The target is a cytosolic protein from Borrelia.

Target sequence: MHNKDTVKFIKNLENARERYFNLIEKVQNNKYWLPVFTNVCSYNDVKKMYYDELNEVNKIAEAKIEKQILELILSK

Starting nanobody, numbered sequentially along the chain: EVQLVESGGGLVQPGGSLRLSCAASGFTVSDLMMGWFRQAPGQEREFVAAIFSSGGFTDYSDSAEGRFTISRDNAKNTVYLQMNSLKPEDTGVYFCARLGSWRYIDSRMVWGQGTQVTVSS

Structure prediction before any mutation:
């Protein structure tokens, strides 16, 4: 049985995630620009990457995004 | 039908260890951000650990860093929290949570009912 504090906590997390999603919307499905937008590497770097390297920097970029979302969720 | 069930809590002496399990049903834990939170009586629920959707990337609260390890077993659809060097201040109800997917804004958070951890005093 959920209490009032639990419902408020969940709503704050969902709101924080929504705000962050709007920031990344333009690049979220671009495997070349997502690592650049997240400051993992430069555009000149991604142009030279083989497929495996591009996949790895995208995994790092996704982790950075999720850490930023988590930090937004945890802050007041 | 979506559900998280925590287990593995109990009474343990200071300095002891416990491994918490979080079994998921109705969805798969792979490729999602999952986390552990805890709540002591009269306190707000606080963050303990998260495992990110990409690879094995993780994050921990200051109090958990170095003592706790979050992990995921995709074959068992289960998330774990290994807790070592337990202290009385670790006492509380531990909740597993599906924190969502960064690609879907409408991913709903899911919480378990919790498992009690008591570090003896």
């Amino acid at each position: 049985m959920h209490n009032k504090d639990t419902v408020k906590f969940i709503k704050n997390l969902e709101n924080a995630r929504e705000r962050y999603f709007n920031l990344i919307e333009k690049v979220q499905n671009n495997k070349y620009w997502l690592p650049v937008f997240t400051n993992v590497c430069s555009y000149n770097d991604v142009k030279k990457m083989y497929y495996d390297e591009l996949n790895e920097v995208n995994k790092i970029a996704e982790a950075k995004i999720e850490k930023q979302i988590l930090e937004l969720i945890l802050s007041k | 039908e979506v559900q998280l069930v925590e287990s593995g809590g109990g009474l343990v002496q200071p300095g002891g260890s416990l491994r918490l399990s979080c079994a998921a049903s109705g969805f798969t834990v792979s490729d999602l951000m999952m986390g552990w939170f805890r709540q002591a009586p009269g306190q707000e629920r606080e963050f303990v650990a998260a495992i990110f959707s990409s690879g094995g990337f993780t994050d921990y609260s200051d109090s958990a860093e170095g003592r706790f390890t979050i992990s995921r077993d995709n074959a068992k659809n289960t998330v774990y929290l290994q807790m070592n060097s337990l202290k009385p201040e670790d006492t509380g109800v531990y909740f597993c949570a599906r924190l969502g997917s960064w690609r879907y804004i409408d991913s709903r958070m899911v919480w378990g009912q919790g498992t009690q951890v008591t570090v003896s005093s």

Every structure and every effect on binding described here is a computational prediction, not a measurement.

The first design mutates the binder's Gly55 to Glu in CDR2 and Gly100 to Asp in CDR3. This variant is predicted to bind more tightly than the starting nanobody. Neither glycine has a steady partner, whereas Glu55 forms a salt bridge with the target's Lys59, and Asp100 lies against the target's Arg17 and pairs with its charge. The binder's Met33 also gains contact with target Ile69 and Leu70, and its Ser54 gains a hydrogen bond to the backbone of target Lys59. Charge pairing may explain the gain, though so may these neighbouring contacts. Both mutations are kept, and this becomes the working design.

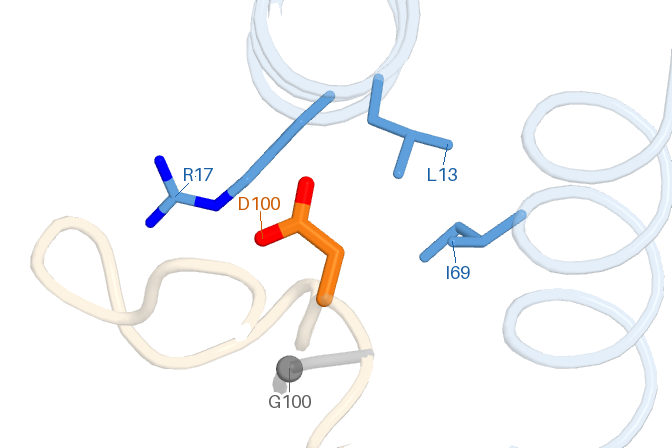
Gly100 to Asp near target Leu13, Arg17 and Ile69, with the old residue in gray, the new side chain in orange and the target's residues in blue. Throughout, dashed lines are the polar contacts of just the one model drawn; only those that persist from model to model count as bonds in the text.

For Ser53 to Thr with Ser54 to Leu, both in CDR2, the predicted change in binding is a large decrease. In the working design both serines hydrogen bond to the target's Glu66, and Ser54 fits against target Glu62 and Ala63. The variant cannot be placed reliably, so its contacts are unknown. Branched side chains plausibly crowd a turn that runs close to the target helix.

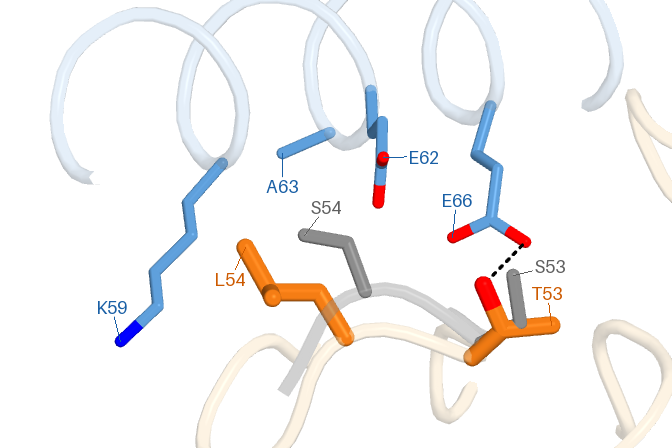
Ser54 to Leu and Ser53 to Thr, with target Lys59, Glu62, Ala63 and Glu66.

The next design combines Phe52 to Gln in CDR2 with Asp100 to Trp and Ser101 to Phe in CDR3. Its affinity is estimated to be lower than the working design's. Phe52 covers the target's Ala63, Glu66, Lys67 and Leu70, while glutamine reaches only Glu66. Trp100 trades a salt bridge for packing against target Leu13, Arg17 and Ile69, and Phe101 finds no lasting partner. Contacts gained elsewhere apparently do not offset the losses, which include the hydrogen bond from the binder's Ser54 to the target backbone.

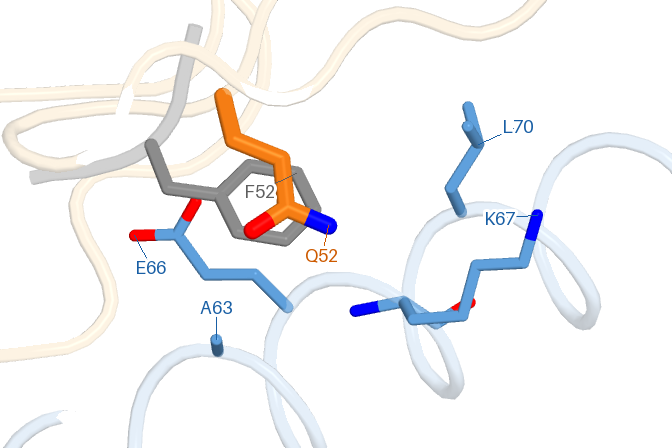
Phe52 to Gln, with target Ala63, Glu66, Lys67 and Leu70.

On Met33 to Tyr, Ser53 to Lys and Arg108 to Lys, one in each CDR, the computed verdict is strongly detrimental. Met33 normally rests on the target's Ile69 and Leu70, and Ser53 bonds to target Glu66, while Arg108 has no steady contact. No dependable complex emerges. A rigid ring at 33 or a long chain at 53 may not fit, even though lysine complements the glutamate in charge.

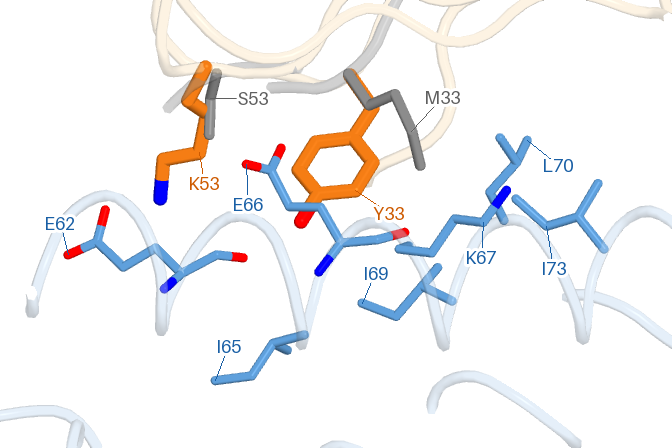
Met33 to Tyr and Ser53 to Lys, laid onto the working design's pose near target Glu66, Ile69 and Leu70.

Ser54 to Pro with Arg103 to Glu is likely, by prediction, to be very detrimental relative to the working design. Proline lacks both the hydroxyl and the backbone NH that serine offers to the target's Lys59 and Glu66. In CDR3, Arg103 forms a salt bridge with target Glu62, so glutamate would bring like charges together. Either change could be responsible, and the variant's position on the target is uncertain.

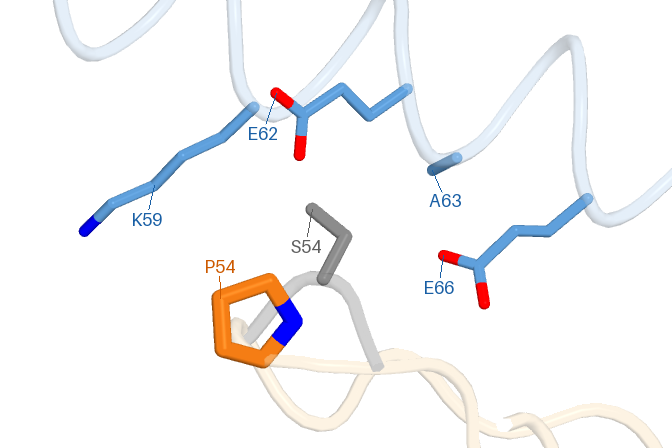
Ser54 to Pro, overlaid on the working design's pose beside target Lys59, Glu62, Ala63 and Glu66.

With Asp59 to Asn in CDR2 and Arg103 to Tyr, the binder is expected to grip the target far less well. Both mutations neutralize a paired charge, since Asp59 bridges to the target's Lys67 and Arg103 to its Glu62. Without a trustworthy model of the complex, lost charge cannot be distinguished from a poor fit of the tyrosine ring.

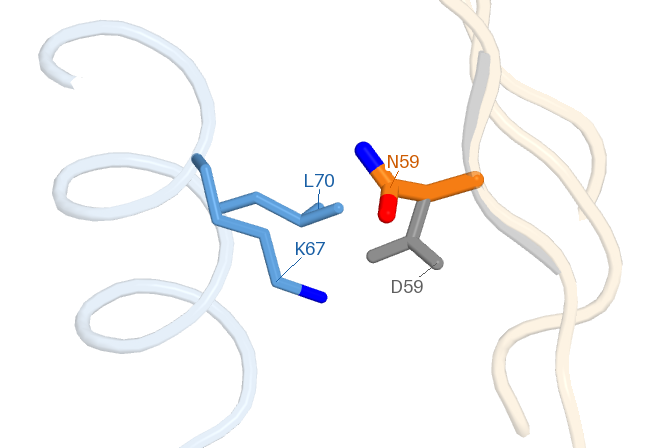
Asp59 to Asn, laid onto the working design's pose beside target Lys67 and Leu70.

A design carrying Ser53 to Lys, Ser54 to Gly and Ile105 to Phe is modelled as binding much less tightly than the working design. Its contacts cannot be assigned. Ile105, in CDR3, bonds to the target's Arg17 through its backbone, which phenylalanine could in principle still do. Suspicion therefore falls more on CDR2, where the serine hydroxyls facing target Glu66 and Lys59 disappear and glycine may loosen the turn.

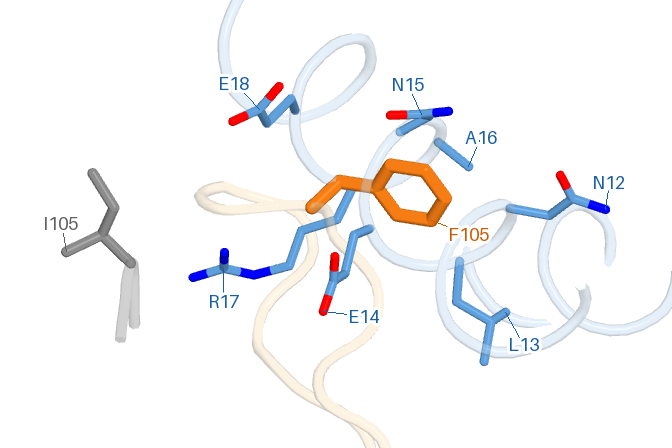
Ile105 to Phe, overlaid on the working design's pose along target Asn12 through Glu18.

For Ala50 to Tyr, Ser54 to Ala and Arg103 to Lys, the computed change in binding is a steep fall. Ala50, in CDR2, sits against the target's Leu70, where a tyrosine may lack room. The other mutations look mild, yet alanine cannot replace a hydroxyl bonded to the target backbone, and lysine offers target Glu62 a shorter reach than arginine. The variant has no reliable placement to settle which matters.

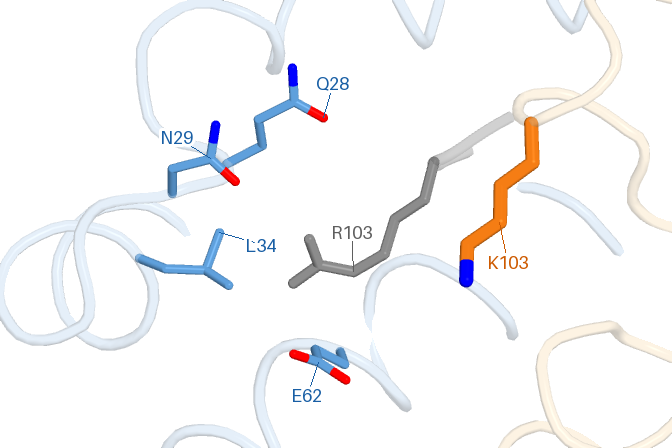
Arg103 to Lys, laid onto the working design's pose near target Gln28, Asn29, Leu34 and Glu62.

Ser53 to Tyr, Ser54 to Arg and Phe57 to His all fall in CDR2. This variant's affinity is estimated to be far below the working design's. Phe57 lies across the target's Lys59, Ile60 and Ala63, and histidine is smaller and more polar. The model leaves the new arrangement unresolved, but large residues replacing both serines would probably push the loop away from target Glu66.

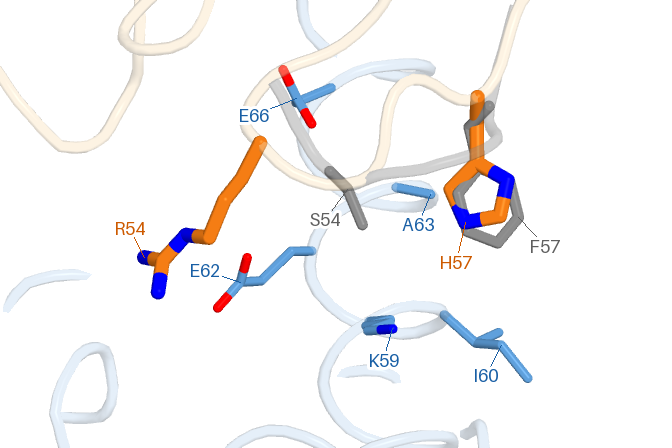
Ser54 to Arg and Phe57 to His, overlaid on the working design's pose near target Lys59, Ile60, Ala63 and Glu66.

The computed verdict on Phe52 to Glu with Leu99 to Trp is severely detrimental. Glutamate removes the ring lying along the target helix and would put a negative charge beside target Glu66. Leu99, in CDR3, only grazes the target's Leu70 and Ile73, but light contact need not mean there is room for an indole. Both explanations are inferences, as no convincing bound structure is obtained.

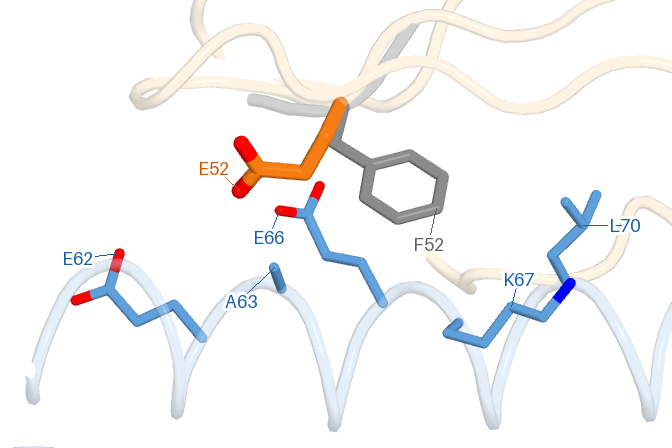
Phe52 to Glu, laid onto the working design's pose near target Ala63, Glu66, Lys67 and Leu70.

Leu32 to Tyr, Asp59 to Ser and Asp100 to Gly are together predicted to benefit binding relative to the working design. The contacts do not readily explain this. Position 32, in CDR1, has no steady partner before or after. Ser59 gives up the salt bridge to the target's Lys67 and merely brushes its Leu70, while the return to Gly100 removes the bridge to target Arg17. The binder's Arg103 does gain a hydrogen bond to target Asn29. Those salt bridges appear dispensable in this setting, and all three mutations enter the working design.

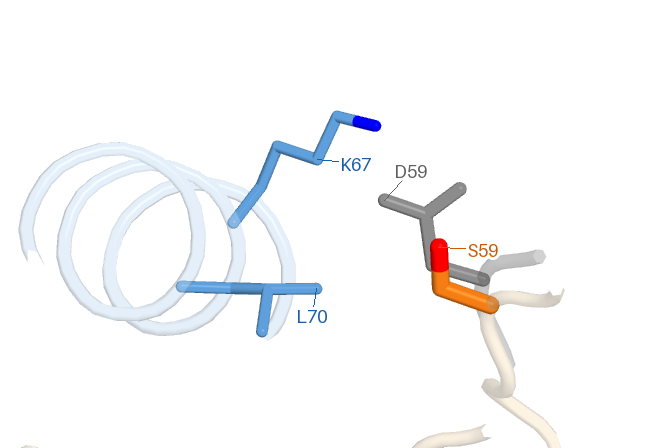
Asp59 to Ser, with target Lys67 and Leu70.

With Leu99 to Gly, Trp102 to Gly and Arg103 to Tyr, all in CDR3, the binder's predicted grip is much weaker. In the working design, Trp102 nestles among the target's Gln28, Leu34, Glu62, Ile65 and Glu66, Leu99 meets target Ile73, and Arg103 bonds to target Asn29. The glycines strip away a broad nonpolar surface, which may be why the variant finds no well-defined position.

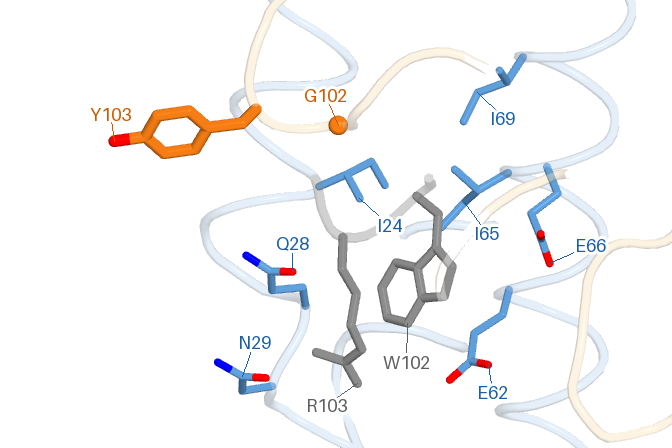
Trp102 to Gly and Arg103 to Tyr, overlaid on the working design's pose near target Gln28, Asn29, Glu62 and Ile65.

The variant with Glu55 to Asp, Trp102 to Asp and Arg103 to Tyr is computed to bind far less tightly than the working design. Glu55 by now only skims the target's Lys59, so shortening it probably matters little. Aspartate at 102 would both vacate the indole's site and face the acidic target residues Glu62 and Glu66. The new geometry is uncertain, however, and Tyr103 may contribute too.

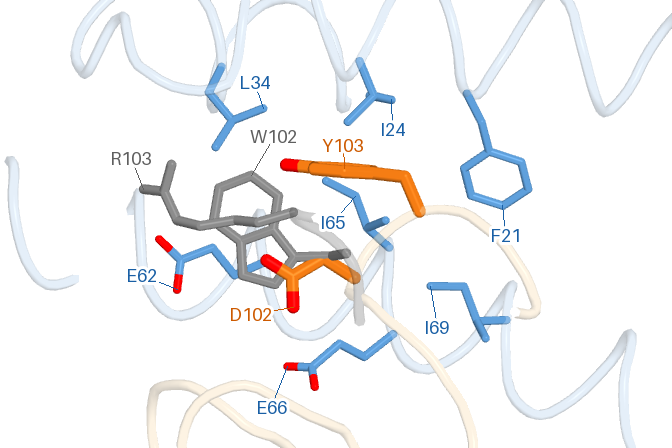
Trp102 to Asp and Arg103 to Tyr, laid onto the working design's pose near target Leu34, Glu62, Ile65 and Glu66.

For Phe57 to Met with Ser101 to Tyr, the predicted change in binding is a large decrease. Methionine keeps the ring's contacts with the target's Ile60 and Ala63, and position 101 exchanges a glancing contact with target Ile69 for one with target Arg17. The binder as a whole shifts, and its Arg103 gains a hydrogen bond to the backbone of target Gln28. These contacts hardly account for the loss, though the shift suggests that a new side chain is poorly accommodated.

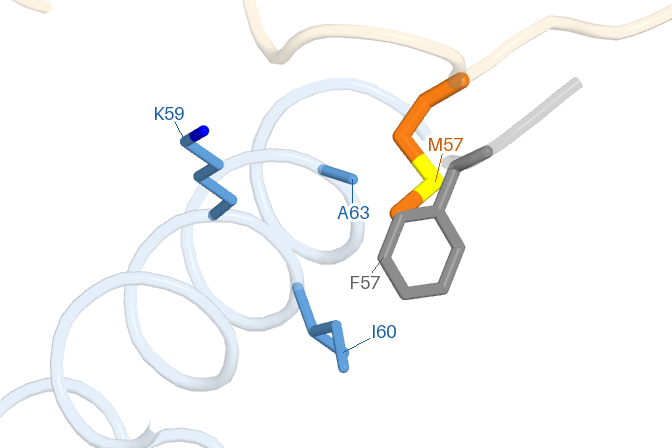
Phe57 to Met, with target Lys59, Ile60 and Ala63.

The affinity of a design with Phe52 to Trp and Ser101 to Phe is estimated to be much lower than the working design's. No credible docking is found. Tryptophan preserves aromatic character but may be too wide for the space among the target's Ala63, Glu66, Lys67 and Leu70. Alternatively, a ring may be unwelcome at 101, where serine makes only faint contact with target Ile69.

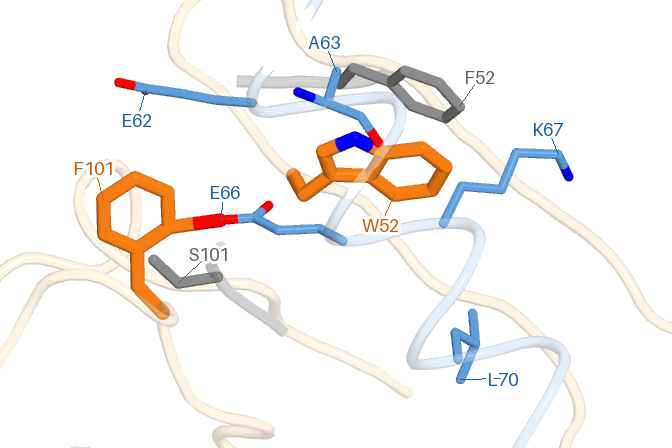
Phe52 to Trp and Ser101 to Phe, with target Glu62, Ala63, Glu66, Lys67 and Leu70.

For Ser53 to Asn, Phe57 to Tyr and Leu99 to His, the modelled verdict is strongly detrimental. Asparagine can hydrogen bond, but probably not to the target's Glu66 with serine's geometry. Histidine puts a polar ring where leucine meets target Ile73, while tyrosine adds a hydroxyl to the ring facing target Ile60 and Ala63. The complex is too uncertain to assign the loss to any one mutation.

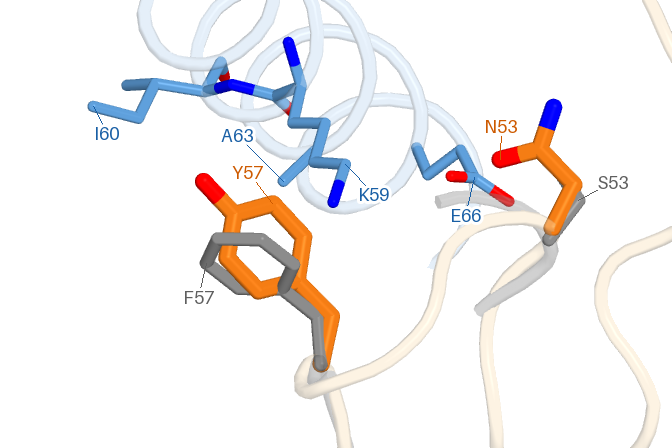
Phe57 to Tyr and Ser53 to Asn, overlaid on the working design's pose near target Lys59, Ile60, Ala63 and Glu66.

Ser54 to Asn, Ser59 to Gly and Trp102 to Gln are together expected to be very detrimental relative to the working design. Ser59 has only marginal contact with the target's Leu70, making the other positions likelier causes. Glutamine cannot match the indole's broad face against target Leu34 and Ile65, and asparagine may be cramped beside target Ala63. The prediction gives no settled arrangement in which to check this.

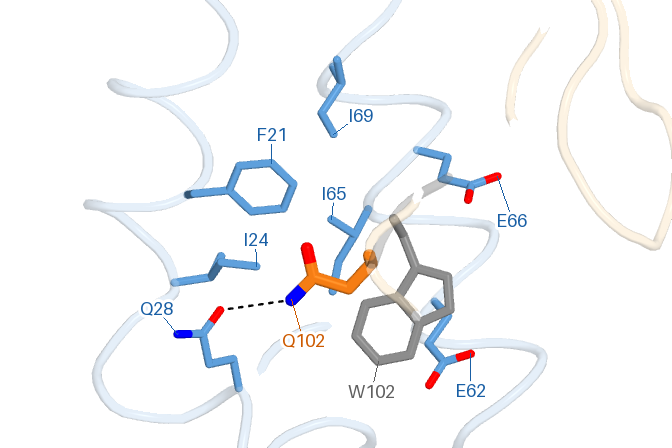
Trp102 to Gln, with target Gln28, Glu62, Ile65 and Glu66 among the surrounding residues.

With Ser53 to Asn, Ser54 to His and Trp102 to Thr, the binder is predicted to hold the target far more weakly. All the original residues converge on the target's Glu66, the serines through hydrogen bonds and the tryptophan through packing. Enlarging the serines while shrinking the tryptophan probably unseats both loops, consistent with the lack of a clear binding mode.

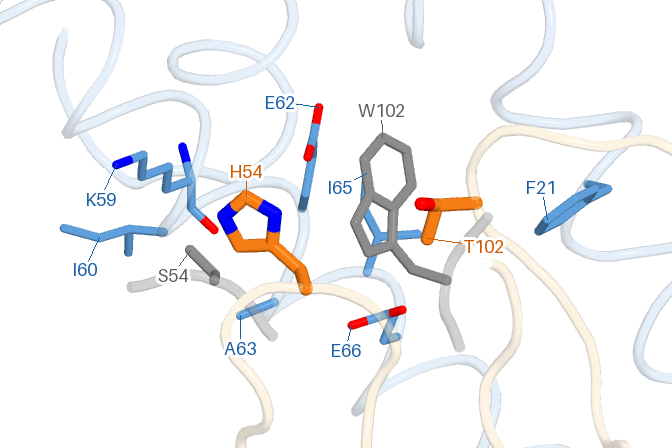
Trp102 to Thr and Ser54 to His, near target Lys59, Glu62, Ala63, Ile65 and Glu66.

The variant with Phe57 to Tyr, Gly100 to Pro and Asp106 to Ser is predicted to bind more tightly than the working design. Tyr57 stays against the target's Ala63 but leaves its Ile60. In CDR3, positions without steady partners acquire them: Pro100 rests on target Ile69, and Ser106 hydrogen bonds to target Glu25, which aspartate may have repelled. The binder's Trp102 adds backbone hydrogen bonds to target Gln28 and Glu66, although its Ser54 loses the bond to Glu66. Proline may steady the loop, but the credit belongs to the mutations as a group, and all are kept.

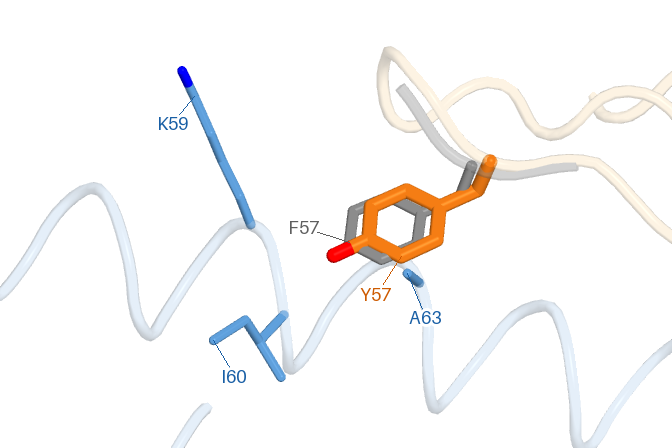
Phe57 to Tyr, with target Lys59, Ile60 and Ala63.

This design is the best of the series and is predicted to bind far better than the start, with moderate confidence in its modelled interface. It carries Leu32 to Tyr, Gly55 to Glu, Phe57 to Tyr, Asp59 to Ser, Gly100 to Pro and Asp106 to Ser.

Final sequence: EVQLVESGGGLVQPGGSLRLSCAASGFTVSDYMMGWFRQAPGQEREFVAAIFSSEGYTSYSDSAEGRFTISRDNAKNTVYLQMNSLKPEDTGVYFCARLPSWRYISSRMVWGQGTQVTVSS

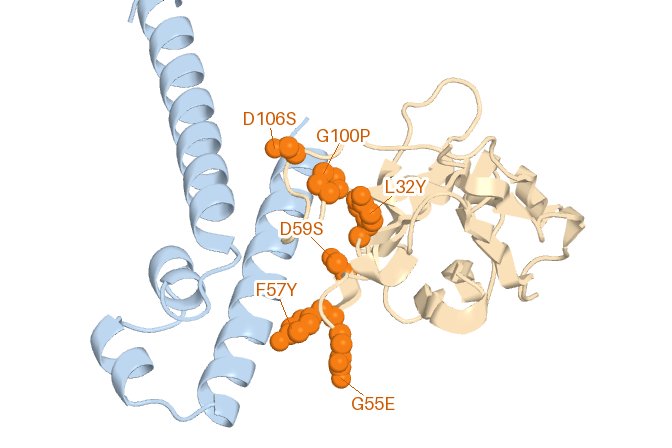
The whole final complex, with the target in pale blue, the binder in pale orange and the side chains that differ from the start as orange spheres.

The predictions favor a binder that fits closely around Glu66 on the target helix running through Lys59 to Leu74. Its core is a phenylalanine at 52 lying along that helix, small hydrogen-bonding serines at 53 and 54, and a tryptophan at 102 reaching across to target Gln28 and Leu34. Around this core, the binder's nonpolar Met33, Phe47, Ala50, Leu99, Pro100 and Met109 cover the target's Ile69, Leu70, Ile73 and Leu74. The best design also keeps an aromatic ring at 57, sets Ile105 against target Phe21 and Ile24, and offers target Glu25 a neutral hydroxyl from position 106. Salt bridges from binder positions 55, 59 and 100 appear optional, since none persists in it.

The predictions disfavor designs that replace Phe52, either core serine or Trp102, even with similar residues. The same holds for those that put an aromatic ring at 101, give up Leu99 or Arg103, or point an acidic side chain toward target Glu62 and Glu66. Every mutation is made alongside others, so these preferences are inferred from recurring patterns, with no single residue's effect isolated.